Side-chain replacements in a minibinder for UPF0223 protein OEV98_01570

The target was the UPF0223 protein OEV98_01570 from Bacillales.

Target sequence: MEYSYPISFDWSTDEIINVVQFFEAIEKVYGNGITKKELMEKYRLFKQVVPSIGEEKSIFREFEQVSGYASYKAVKMMKETDDDQAKIKLS

Starting binder: MSEEERIRRIIAKFTPRAQVFLLDVLSTKKAMEEVGASPEEIEKRGREIQAKYRKLFAEGYPEEFAKAAAQ

Backbone model:
């Protein structure tokens, strides 16, 4: 479990915070779970920083390579879940 | 309230791992920008900080250090 969060120093302070906040939420998905409502809000803020699908895939790959957590699977499960209060959890 | 206080309040809601990482990253970025460091120097330092925390987190910093101290 040797990993840190992906960041860019090109990002503003708030942008860095939003990206790390999203990956902390992904850690929760692979831990005790997080509600769809919380994960979607953090994903929305992440997408304001990383609007490009290509860049998103690259950063998700970078984080998965170091953490083993598949952000793509977490986001897919979230989007397929209808209940905002349902817990998103993977293992 | 000051920008620094606003940021600190936001960060306080994060896990201990994310808090220590963010505080280091953001304070370092601010310091390098204030002295006019080049984009290349800032990027290199960012990669060094990522490597630093990869090692510290593998050792259980900060959570496992706090638990060990309490025993």
């Amino acid at each position: 479990m040797e990993y840190s969060y992906p960041i860019s120093f090109d990002w503003s302070t708030d942008e860095i915070i939003n990206v790390v906040q999203f990956f902390e939420a992904i850690e929760k998905v692979y831990g005790n779970g997080i509600t769809k409502k919380e994960l979607m809000e953090k994903y929305r803020l992440f997408k304001q920083v990383v609007p490009s699908i290509g860049e998103e895939k690259s950063i998700f790959r970078e984080f998965e390579q170091v953490s083993g957590y598949a952000s793509y699977k977490a986001v897919k499960m979230m989007k397929e879940t209808d209940d905002d209060q349902a817990k998103i959890k993977l293992s | 309230m000051s920008e620094e206080e606003r940021i600190r309040r936001i960060i306080a809601k994060f896990t201990p791992r994310a808090q220590v990482f963010l505080l280091d990253v953001l304070s370092t970025k601010k310091a390098m920008e204030e002295v006019g460091a080049s984009p290349e120097e800032i990027e290199k330092r960012g990669r060094e900080i990522q490597a630093k925390y990869r090692k510290l987190f593998a050792e259980g910093y900060p959570e496992e250090f706090a638990k060990a101290a309490a025993q």

All structures and binding effects were computed rather than measured.

The first mutant put R6K and F57A into the starting binder, the initial template. R6 had formed a salt bridge with target D14, and F57 had rested against target S4. Together the replacements likely disfavored complex formation by a large margin. No reliable binding arrangement emerged, so the damage could not be assigned to either one.

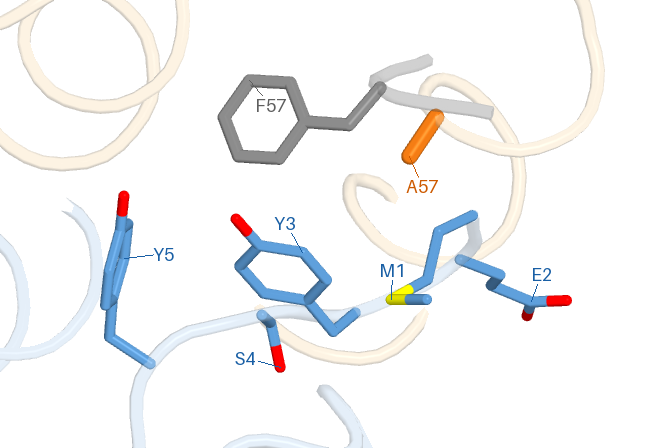
F57A near target M1, E2, Y3, S4 and Y5, with the old side chain gray, the new one orange and target residues blue. In every panel, a dashed line is a polar contact in that particular model; the description keeps to bonds found in a majority of the models.

L26F enlarged a helix 2 leucine that touched target T13, I16 and I17. Against the template, this mutant lost on predicted affinity. The ring reached the same residues, but binder F21, L22 and V25 lost hydrophobic contacts, suggesting that the bulk disturbed the helix's fit. New hydrogen bonds from binder K29 to the target backbone did not compensate.

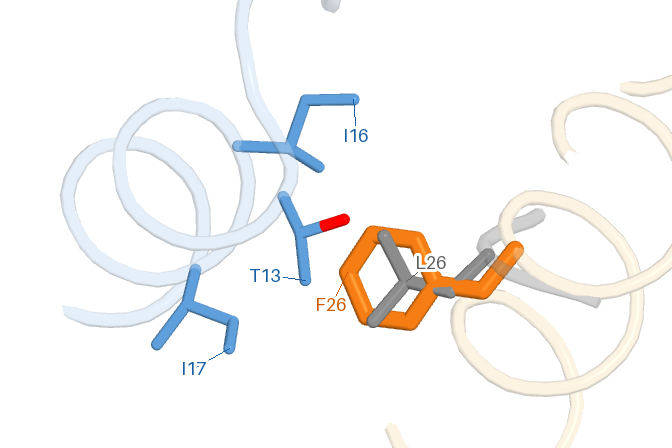
L26F beside target T13, I16 and I17.

R54E reversed the charge of a helix 3 residue lying against target E2 and Y3. The target was predicted to find this mutant a looser partner. E54 hydrogen-bonded to target S4, while binder Q50 lost its backbone hydrogen bond to that serine. A negative charge may have been less welcome near target E2.

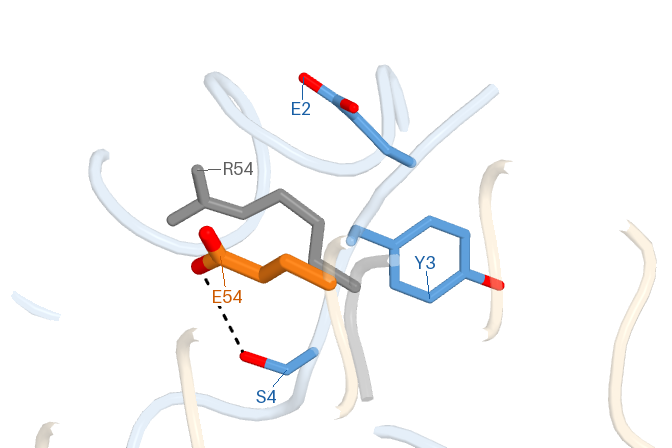
R54E with target E2, Y3 and S4.

Y53W changed a helix 3 tyrosine that only grazed target Y3 and S4. Relative to the template, it seemed to leave modelled complex formation about the same, and it was not kept. The tryptophan merely brushed target S4, so the position was probably too peripheral for a larger ring to matter.

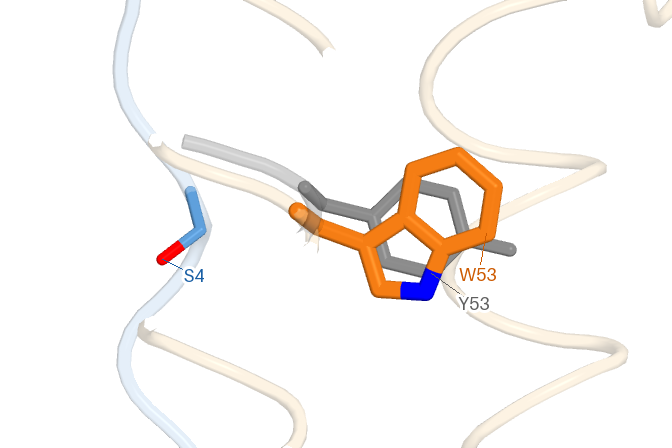
Y53W near target S4.

L22N and K29I came together in helix 2, where L22 had contacted target I17 and V20, and K29 target F9 and I16. The pair probably left the binder holding the target far less tightly, and the prediction gave no dependable complex. Placing a polar amide against hydrophobic side chains was a plausible cost, although neither replacement was tested alone.

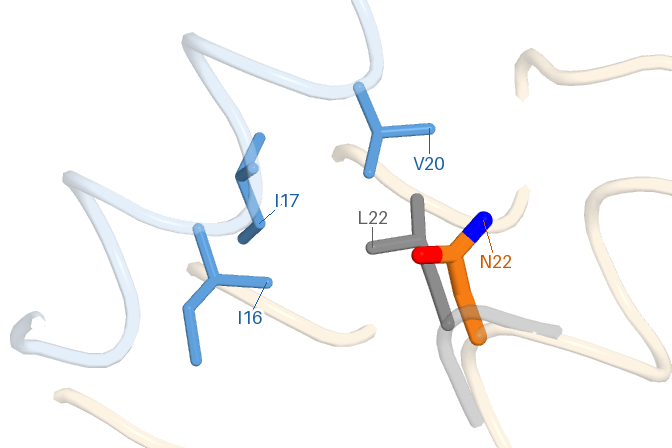
L22N laid onto the template's pose, with target I16, I17 and V20.

R6E put an acid in place of the helix 1 arginine that paired with target D14. It likely disfavored complex formation. E6 made no lasting contact with the target, consistent with a useful salt bridge giving way to like charges.

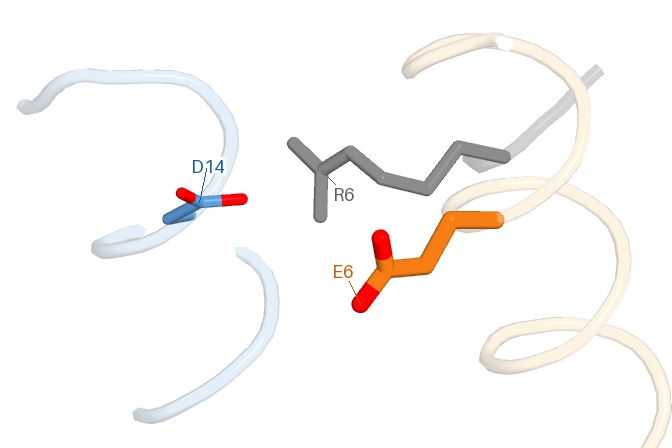
R6E and target D14.

F57L removed the helix 3 ring that sat against target S4. This mutant lost to the template on computed affinity. The leucine touched target E2 and Y3 instead, and the backbone hydrogen bond between binder Q50 and target S4 disappeared. The ring may have helped position the target's N-terminal loop.

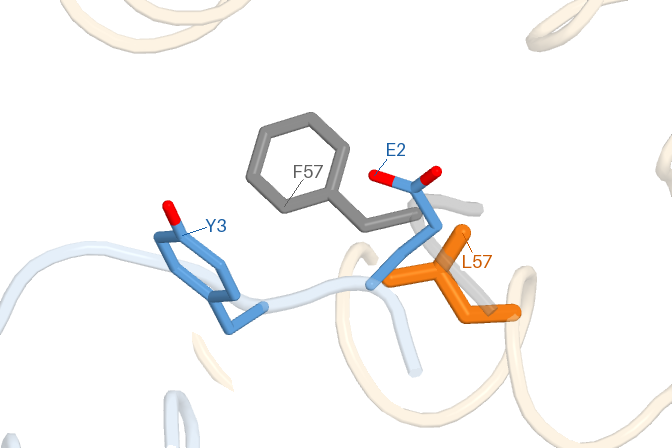
F57L with target E2 and Y3, the old binder laid onto the new pose.

I7M replaced a helix 1 isoleucine that met target T13 and I17. The result was a looser predicted partner for the target. Methionine kept both neighbors, while binder F21 lost touch with target V20. The neutral Y53W mutant had lost that contact too, so the contacts did not clearly explain the drop.

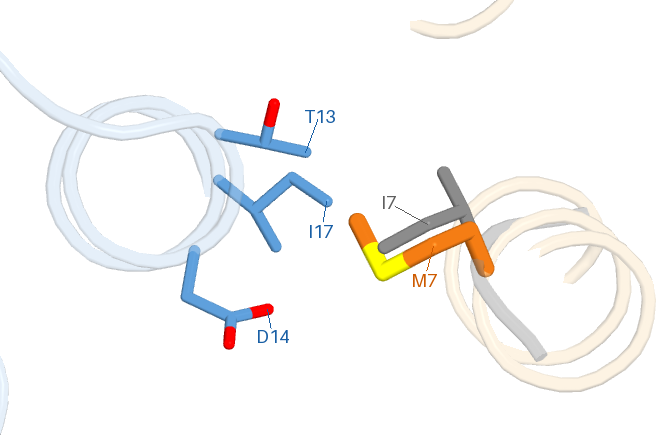
I7M beside target T13, D14 and I17.

L22M and L26E altered the leucines that between them covered target T13, I16, I17 and V20. Relative to the template, they seemed to disfavor modelled complex formation strongly. M22 still lay against target I16, I17 and V20, but E26 only skimmed target T13. A carboxylate facing this hydrophobic patch was the likelier cause, though it was not isolated.

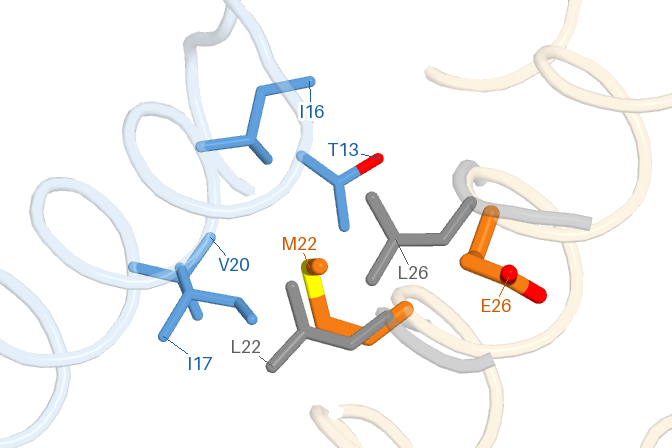
L22M and L26E with target T13, I16, I17 and V20.

The next mutant combined F14H with R54E. F14, in a binder loop, had spanned target I17, V20, Q21 and E24, while R54 had touched target E2 and Y3. The pair was predicted to leave the binder less tightly bound. H14 kept only the polar neighbors, target Q21 and E24, and E54 again hydrogen-bonded to target S4. Since R54E had already fared worse alone, the histidine's share remained uncertain.

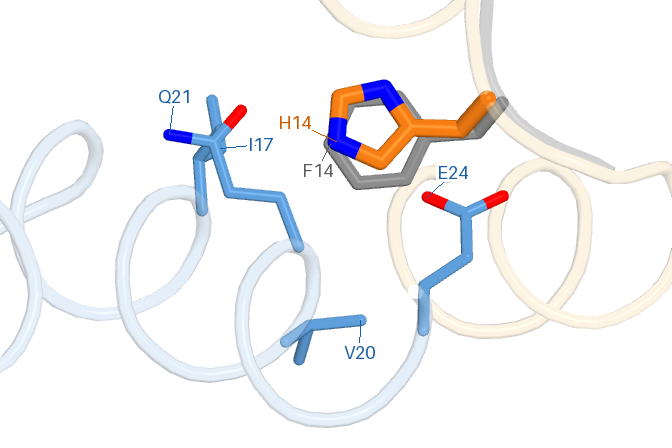
F14H with target I17, V20, Q21 and E24.

I42V shortened a helix 3 side chain that touched target F9. It likely favored complex formation, and this mutant became the template. Valine still met target F9, while binder K29 gained hydrogen bonds to the backbone of target F9 and W11, plus contact with target S12. The smaller residue may have let that target loop settle more snugly. The same hydrogen bonds had appeared in poorer mutants, so they could not explain the gain by themselves.

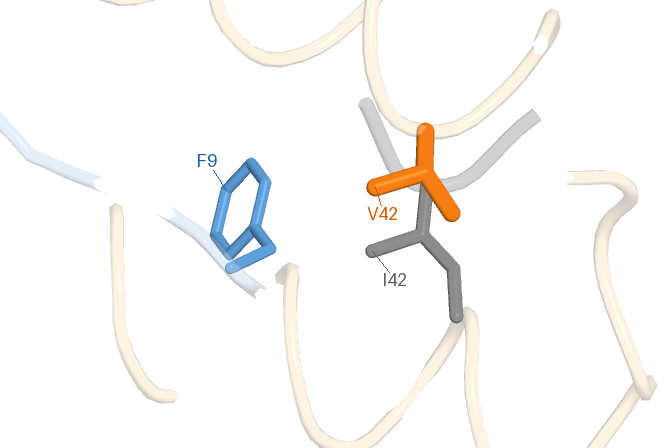
I42V beside target F9.

R54W and F57L were then made in the new template, replacing residues that contacted target E2 and Y3, and target S4, respectively. The mutant lost heavily on predicted affinity. Neither new side chain held a steady contact, and binder Q50 lost its backbone hydrogen bond to target S4. Helix 3 had apparently loosened its hold on the target's N-terminal loop.

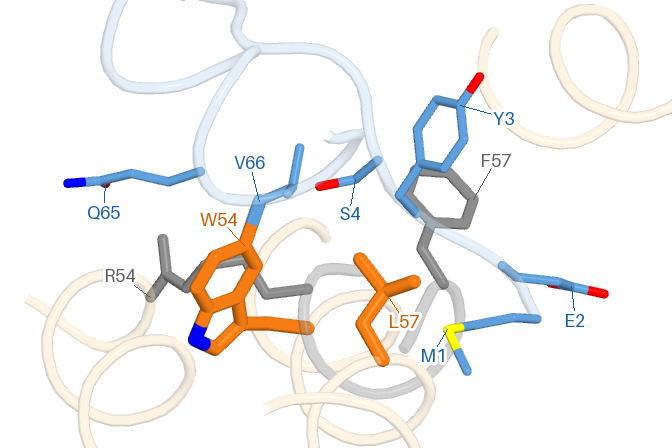
R54W and F57L with target M1, E2, Y3, S4, Q65 and V66, the old binder laid onto the new pose.

F14M and T28I changed the loop phenylalanine over target I17, V20, Q21 and E24, and a helix 2 threonine that grazed target F9. The target was predicted to find this mutant a tighter partner, and both replacements joined I42V in the template. M14 kept those neighbors except target I17, I28 still only grazed target F9, and binder L22 gained contact with target I16. Flexible methionine may have fitted the target helix better, or isoleucine may have steadied helix 2, but their contributions were not separated.

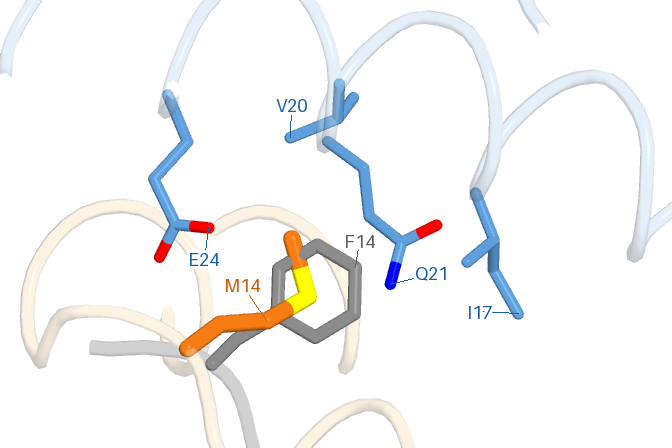
F14M with target I17, V20, Q21 and E24.

T15R was paired with L26Q. Loop residue T15 had hydrogen-bonded to target E24 through both backbone and side chain, and L26 had touched target T13 and I17. Relative to the template, the pair seemed to disfavor complex formation greatly, and no trustworthy complex was predicted. Losing the threonine hydroxyl or making position 26 polar could each have been responsible.

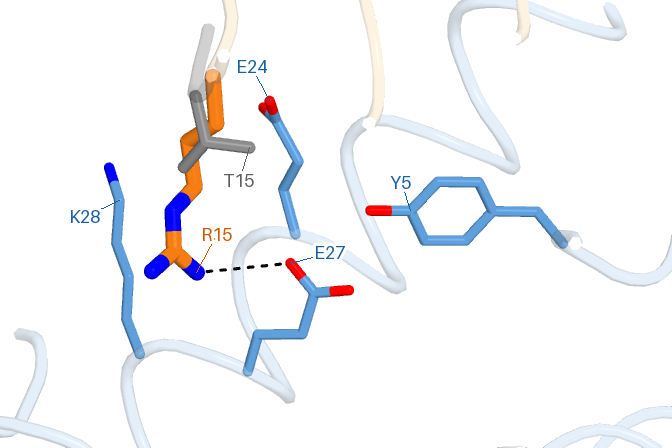
T15R near target Y5, E24, E27 and K28.

V20K and L26F changed the binder's own V20, which had no stable target contact, and the leucine against target T13 and I17. They probably left the binder less tightly bound, according to the prediction. K20 stayed out of contact. F26 reached target I16 while binder L22 and V25 lost it, again suggesting that the ring crowded its neighbors.

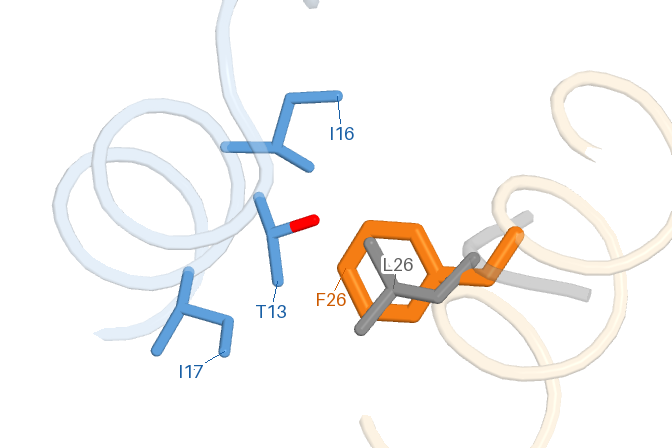
L26F, from the mutant also carrying V20K, with target T13, I16 and I17.

E4L and A18P replaced a helix 1 glutamate with no lasting target contact and a helix 2 alanine against target Y5. They likely disfavored complex formation. L4 did not engage the target, while P18 kept target Y5 and added target E24, against which binder T15 no longer packed. Proline may have distorted the start of helix 2, though an effect of E4L could not be excluded.

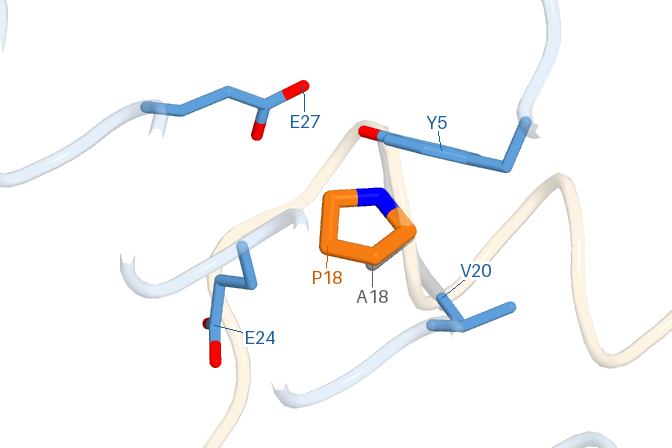
A18P with target Y5, V20, E24 and E27.

The best design overall carried F14M, T28I and I42V, and was predicted to bind far better than the starting binder.

Final sequence: MSEEERIRRIIAKMTPRAQVFLLDVLSIKKAMEEVGASPEEVEKRGREIQAKYRKLFAEGYPEEFAKAAAQ

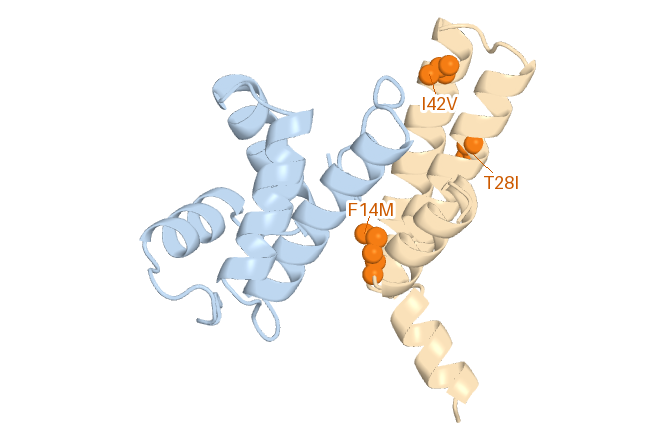
The whole final complex, with the target pale blue, the binder pale orange and side chains that differ from the start as orange spheres.

The predictions favored a hydrophobic helix 2 face, with binder A18, F21, L22, V25 and L26 covering target Y5, I7, F9, I16, I17 and V20, supported by binder I7. Around it they favored polar anchors: binder R6 with target D14, binder T15 with target E24, binder R17 with target E27, and binder K29 and Q50 with the target backbone. Several of these were never varied, so their roles rested on modelled contacts alone.

On the binder, the preferred choices were the smaller valine at 42, methionine at 14 together with isoleucine at 28, leucine at 26 and phenylalanine at 57. The predictions argued against acids at 6 or 54 and a bulky ring at 26. Less certainly, because they appeared only in double mutants, polar residues at 22 or 26, arginine at 15 and proline at 18 also looked best avoided.